# Reshaping a nanobody's interface with a Bacillus group-specific protein

The starting design was a 120-residue nanobody directed at a group-specific protein from Bacillus, whose sequence here may represent just one domain.

Target: MSPYSKITVSSGKTYMTPFDLQHLIEKMMSGNNGKICDEFIQIVTIDTETGEEKQVVLNPQQIVVMEEAKFKRTPHVPAVFKYENQ

Starting nanobody: QVQLQESGGGLVQAGGSLRLSCAASGSTFRIYIMGWYRQAPGKQRELLASILSSGITNYADSVKDRFTISRDNAKNTVYLQINSLKPEDTAVYYCNSGRVLPGDTLDEYWGQGTQVTVSS

In silico complex, binder last:
């Protein structure tokens, strides 16, 4: 299972989160008896351009899709990523 | 390049505890999300815990009451405290580092693993 999930909200905007899909779903329900939480929640997202963590306050009722994130993998050499030798 | 080296595994009786360590070298540890996984024979590798660069943690439900992840950015080390061990916790434990990059790319590194064996 991927340790990352993507959220698509009603505006079409997507967010990358560092939580697997099961834990993301649990966060969005927050003990609300198996139903999506109806209050704003704060969640960590990953800026996909920089890799930096950002805090987002999200209305769970505006979520359209929660899905497992899928990635291309880099080689094991960080310099290969930065200075691509392919 | 990031290199990860796990240590602290071994043989322990049920009910016991171990502290696993993962030393990182070769790159800026501080900006990576660190994680611990395990893989038992014949099973898929599973995420146990992760810790963000900010210190925020995430745990699999199966272990959240017994396992604790922590990181020491000054020492470039991540730890997994594993308590109340059960025979089903027997597995190879792997350290992982990850950073999301543009284009749906994951810059990911794995350690070689450390064996944990829990006897009944």
């Amino acid at each position: 299972m991927s340790p990352y999930s993507k959220i698509t909200v009603s505006s079409g905007k997507t967010y990358m989160t560092p939580f697997d899909l099961q834990h993301l779903i649990e966060k969005m329900m927050s003990g609300n008896n198996g139903k999506i939480c109806d209050e704003f929640i704060q969640i960590v997202t990953i800026d996909t351009e920089t890799g930096e963590e950002k805090q987002v306050v999200l209305n769970p009722q505006q979520i359209v899709v929660m899905e497992e994130a899928k990635f291309k993998r880099t080689p094991h050499v960080p310099a290969v990523f930065k200075y691509e030798n392919q | 390049q990031v290199q990860l080296q796990e240590s602290g595994g071994g043989l322990v009786q049920a009910g016991g505890s171990l502290r696993l360590s993962c030393a990182a070298s070769g790159s800026t540890f501080r900006i990576y999300i660190m994680g611990w996984y395990r893989q038992a024979p014949g099973k898929q590798r599973e995420l146990l815990a992760s810790i963000l660069s900010s210190g925020i943690t995430n745990y699999a439900d199966s272990v959240k009451d017994r396992f604790t992840i922590s990181r020491d950015n000054a020492k470039n080390t991540v730890y997994l405290q594993i308590n109340s061990l059960k025979p089903e916790d027997t597995a190879v434990y792997y350290c992982n580092s990850g950073r999301v990059l543009p284009g749906d790319t994951l810059d990911e590194y794995w350690g070689q693993g450390t064996q944990v064996t829990v006897s009944s």

All structures and outcomes below were computed, not measured. Numbering runs sequentially along each chain, with no antibody scheme, and "position" always refers to the binder.

The nanobody's CDR3 lay across the target's Y4, I46 and F71 and made backbone hydrogen bonds with its K72. CDR2 hydrogen-bonded to the target's E53 and H23 and covered its P18, F19 and V44. CDR1 touched the target's Y4, and the framework reached its P3.

## CDR3 and the neighboring CDR2 loop

The first candidate combined S to Y at position 53, L to F at position 101 and D to R at position 104. The serine had hydrogen-bonded to the target's E53, the leucine had grazed its T48, and the aspartate had paired backbones with its K72. Together, the replacements rendered the binder far less sticky in the prediction. No reliable pose emerged, so neither added bulk nor reversed charge could be singled out.

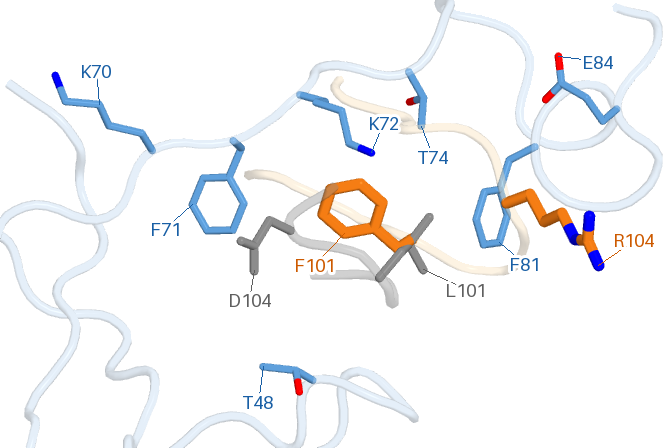
D104R and L101F, laid onto the earlier design's pose near target T48, F71 and K72, with old side chains gray, new ones orange and target residues blue. Each close-up shows one of several predicted models, with close polar atoms joined by dashes; the description keeps to bonds found in a majority of the models.

Next came L to N at position 106, where leucine rested against the target's Y4 and F71 and bonded through its backbone to K72. The change was predicted to hurt binding badly, and the complex could not be modelled with confidence. A polar amide is probably a poor substitute for leucine against these aromatic rings.

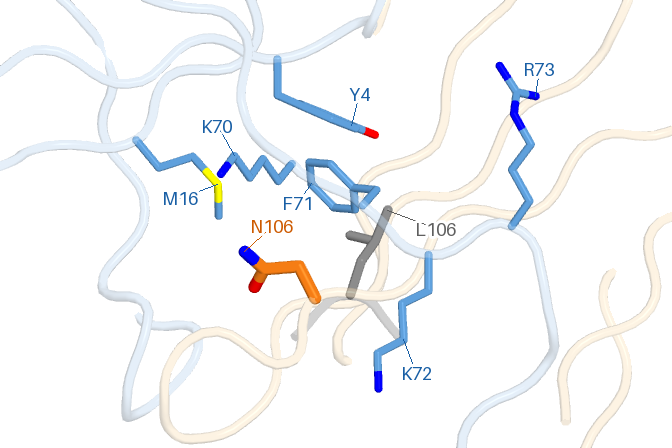
L106N near target Y4, F71 and K72.

Another candidate carried S to R at position 53, G to M at position 98 and E to Y at position 108. The serine had bonded to the target's E53, while the glycine skimmed its Y4 and the glutamate its T74 and H76. This set greatly weakened predicted binding and left no dependable pose. Every side chain had grown, so crowding was plausible, though its source was unclear.

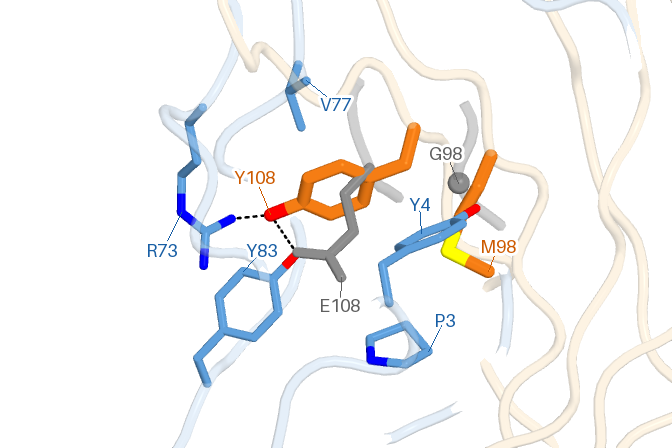
E108Y and G98M with target P3, Y4, R73, V77 and Y83.

I to S at position 56, R to T at position 99 and L to S at position 101 were then tried together. The isoleucine had lightly touched the target's V44 and Q55, the arginine had bonded to its T50 backbone, and the leucine had brushed its T48. With these replacements, the modelled binder appeared to bind far less tightly. Its placement was uncertain, and the shorter, polar side chains could not be judged individually.

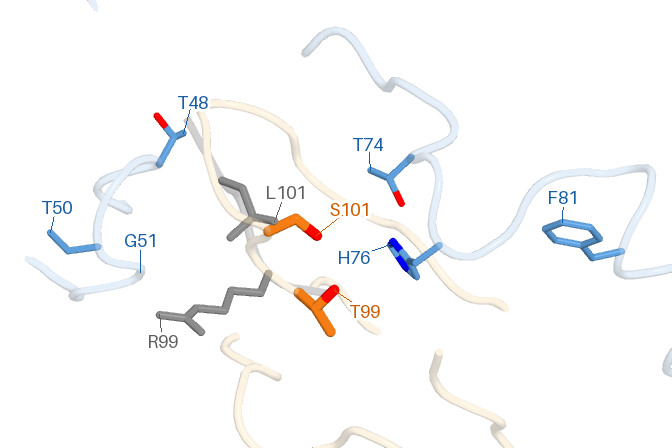
L101S and R99T near target T48, T50 and G51.

L to M at position 106 again replaced the leucine lying on the target's Y4 and F71. This rendered the binder far less sticky in the model, with no trustworthy pose. Since methionine is also hydrophobic, the result suggested that leucine's branched shape mattered as well as its greasiness.

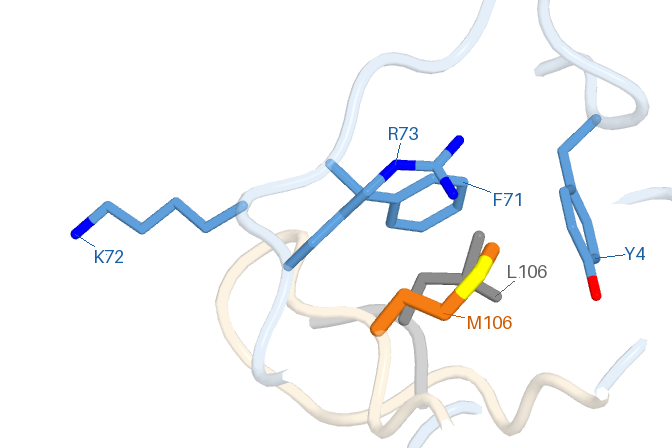
L106M beside target Y4, F71 and K72.

G to V at position 103 altered a residue whose backbone hydrogen-bonded to the target's K72. The change hurt predicted binding, and the starting design remained the best so far. Valine only grazed K72 and the bond was gone, although the binder's I33 gained contact with the target's I46. Glycine may have allowed a backbone shape that valine resists.

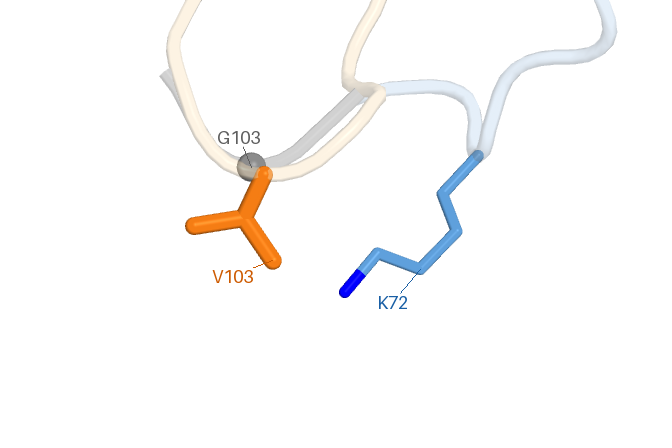
G103V beside target K72.

## Around the target's E53 and Y4

S to G at position 53 removed a side chain that hydrogen-bonded to the target's E53, as the serine's backbone also did. The replacement strengthened predicted binding and was carried forward. The backbone bond survived, and contacts appeared elsewhere: binder I33 with target I46, binder I56 with target V44, and a hydrogen bond from binder D61 to target H23. Glycine perhaps let the loop settle in a way that outweighed the lost bond.

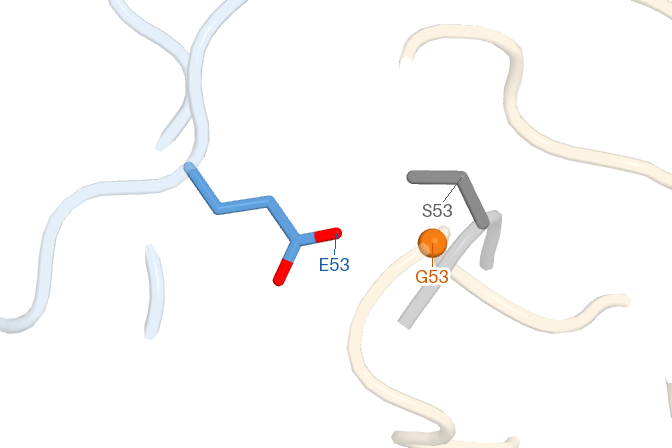
S53G beside target E53.

The following candidate made I to L at position 33, L to T at position 52 and V to P at position 100. The isoleucine had contacted the target's Y4 and I46, the leucine its P18, V44 and E53, and the valine its Y4, I46, T48 and F71. With all three, the binder appeared to bind more tightly in the prediction, and this became the best design so far.

In a shifted pose, the new leucine lay on the target's P3 and Y4, the threonine kept P18 and hydrogen-bonded to E53, and the proline met Y4, M16, I46 and F71. The binder's I31, I56 and N58 gained contacts with the target's G51, F19 and H23, respectively, while its D61 and Y109 lost hydrogen bonds. Proline may have stiffened CDR3 over the hydrophobic patch, but no replacement could be credited alone.

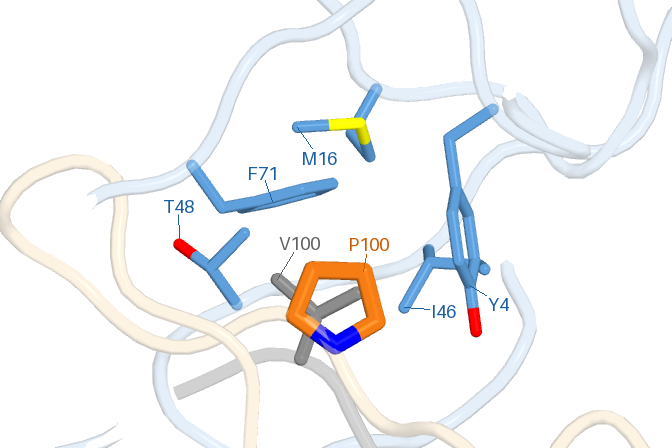
V100P among target Y4, M16, I46, T48 and F71.

## The target's 48–51 loop and the CDR2 face

R to F at position 99 replaced the arginine bonded to the backbone of the target's T50. It rendered the binder far less sticky in the prediction. Phenylalanine leaned on the target's G51 instead, the pose moved, and the binder's P100 lost the target's M16. A ring with no hydrogen-bond donor probably could not hold this loop as arginine had.

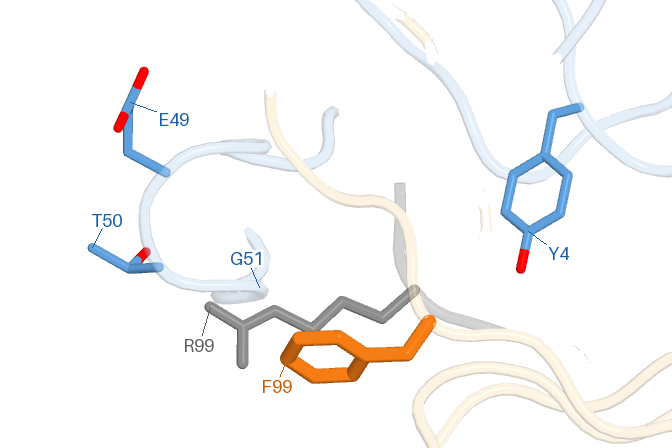
R99F near target Y4, E49, T50 and G51.

L to T at position 101 changed a residue that only brushed the target's T48. The change was about neutral for predicted binding and was not kept. Threonine brushed T48 too, and the binder's R99 gained a bond to the target's E49 backbone. So slight a contact probably left little to lose.

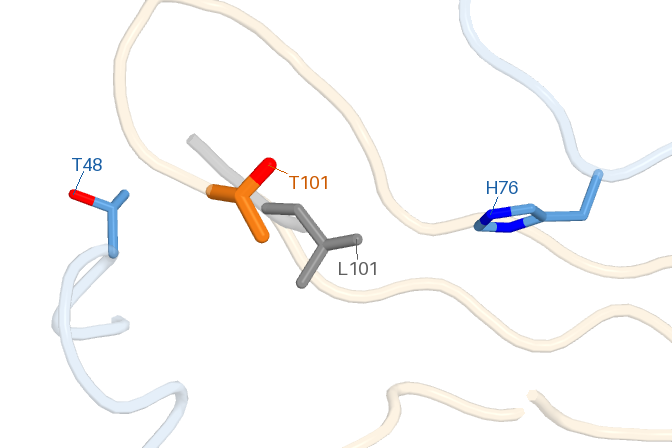
L101T with target T48 and H76.

N to T at position 58 replaced an asparagine that hydrogen-bonded to the target's D20 and H23 and lay against the latter. It left predicted binding much as it was and was set aside. Threonine still touched H23 but made neither bond, and the binder's I31 lost the target's G51. Those bonds may have added little, as is common when water competes for polar groups.

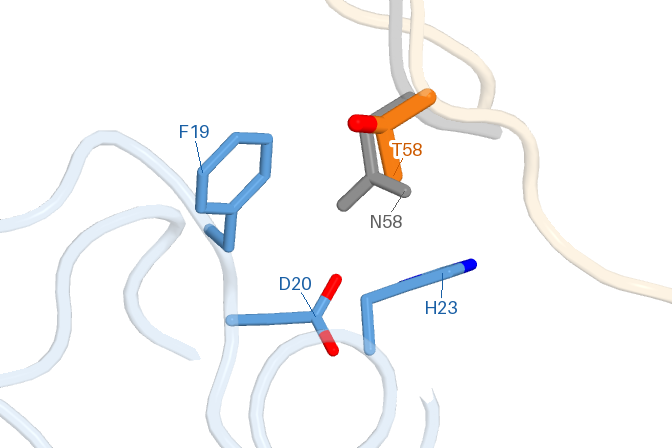
N58T near target F19, D20 and H23.

T to I at position 52 replaced the threonine that touched the target's P18 and bonded to its E53. With isoleucine, the modelled binder appeared to bind about as tightly, so threonine stayed. Isoleucine pressed against the target's P18, V44 and E53 in a shifted pose. The binder's R99 gained a bond to the target's E49 backbone, while its Y59 lost one to H23. Packing and hydrogen bonding seemed to trade evenly.

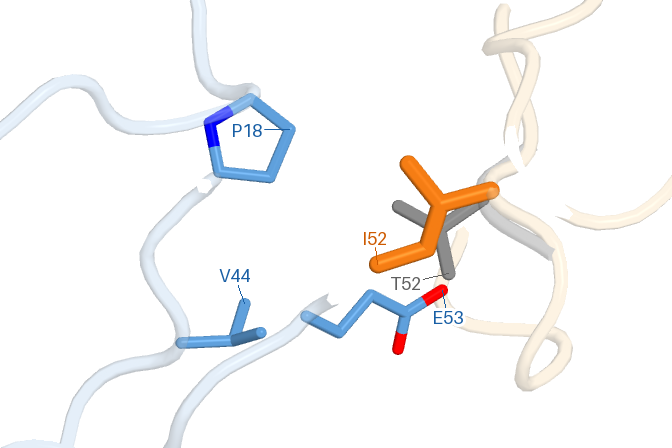
T52I among target P18, V44 and E53.

## Along the target's 51–53 strand and aromatic patch

One candidate paired I to L at position 31 with G to S at position 98. The isoleucine had touched the target's G51, and the glycine's backbone had bonded to its Y4. The pair rendered the binder stickier in the prediction and became the best design so far. Leucine reached the target's E52 as well as G51. Serine kept the backbone bond while adding a hydrogen bond and packing against Y4. Either extension of an existing contact could have supplied the gain.

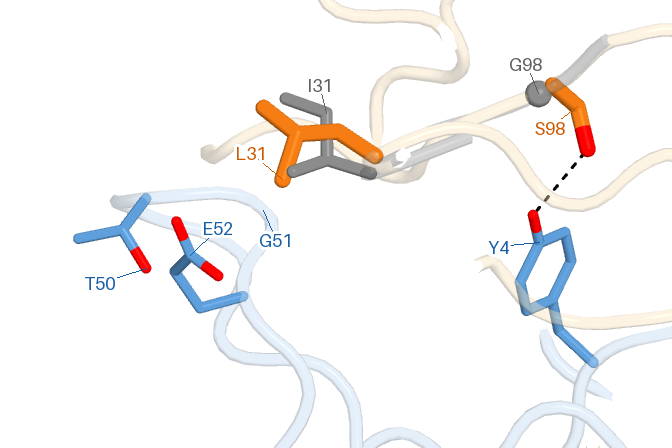
I31L and G98S with target Y4, T50, G51 and E52.

G to Y at position 53 put a large ring on the residue whose backbone bonded to the target's E53. The change hurt predicted binding and was dropped. The bond persisted and the ring found no new partner, so the contacts did not explain the loss. Glycine's backbone freedom may have been what suited this spot.

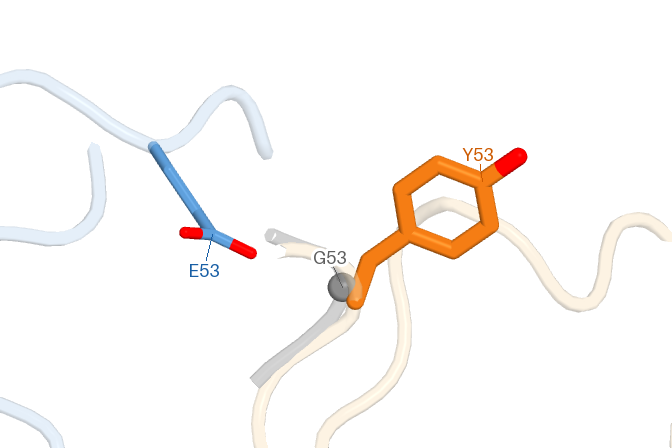
G53Y beside target E53.

S to D at position 54 came with L to Y at position 106. The serine had hydrogen-bonded to the target's E53, and the leucine had rested on its Y4 and F71. The pair greatly weakened predicted binding and was discarded. Aspartate kept the backbone bond but set a negative charge against E53. Tyrosine touched F71 but not Y4, and the binder's L31 lost the target's E52. Repulsion and poorer packing could both have contributed.

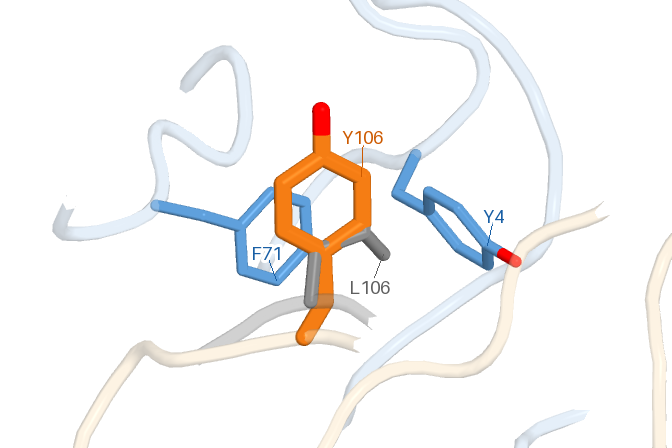
L106Y beside target Y4 and F71.

T to I at position 105 changed a residue that skimmed the target's F71, K72 and T74. With it, the binder appeared to bind about as tightly in the model, and it was not adopted. Isoleucine only grazed F71 and T74, while the binder's G103 regained its backbone bond to K72. The side chain was probably too peripheral for extra hydrophobicity to help.

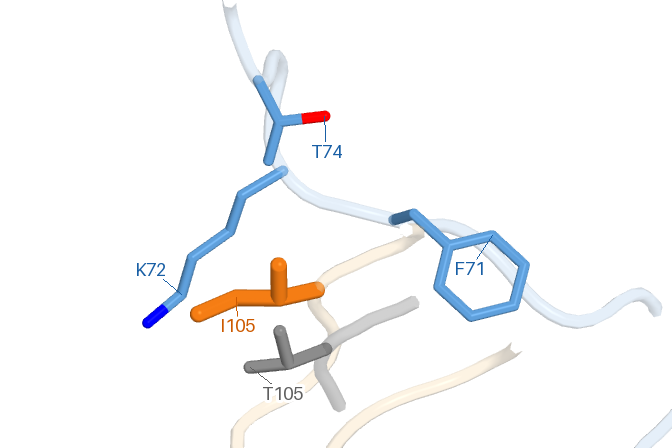
T105I near target F71, K72 and T74.

## What this target wants from a binder

The best design overall carried I31L, I33L, L52T, S53G, G98S and V100P. It was predicted to bind far better than the start, with a confidently modelled interface.

Final nanobody: QVQLQESGGGLVQAGGSLRLSCAASGSTFRLYLMGWYRQAPGKQRELLASITGSGITNYADSVKDRFTISRDNAKNTVYLQINSLKPEDTAVYYCNSSRPLPGDTLDEYWGQGTQVTVSS

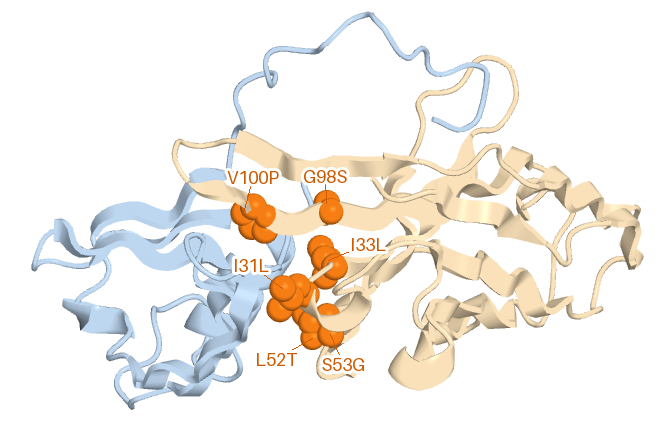
The final complex, with the target pale blue, the binder pale orange and side chains that differ from the start shown as orange spheres.

The predictions favor compact hydrophobic side chains on the target's Y4 and F71 patch, above all leucine at position 106. Leucine at 33, serine at 98 and proline at 100 also fitted around Y4, as did leucine at 31 on the target's G51 and E52, though each arrived in a group.

At the target's E53, they favor glycine at position 53 and retaining serine at 54, with either threonine or isoleucine at 52. Arginine at 99 suited the target's T50 backbone, and glycine at 103 suited the approach to its K72. In the final model, the binder's R30 and D104 also formed salt bridges with the target's E52 and K6, respectively. Positions 58, 101 and 105 tolerated the single replacements tried.

The predictions argue against asparagine or methionine at position 106, phenylalanine at 99, valine at 103, tyrosine at 53 and, less certainly, a negative charge at 54 facing the target's E53.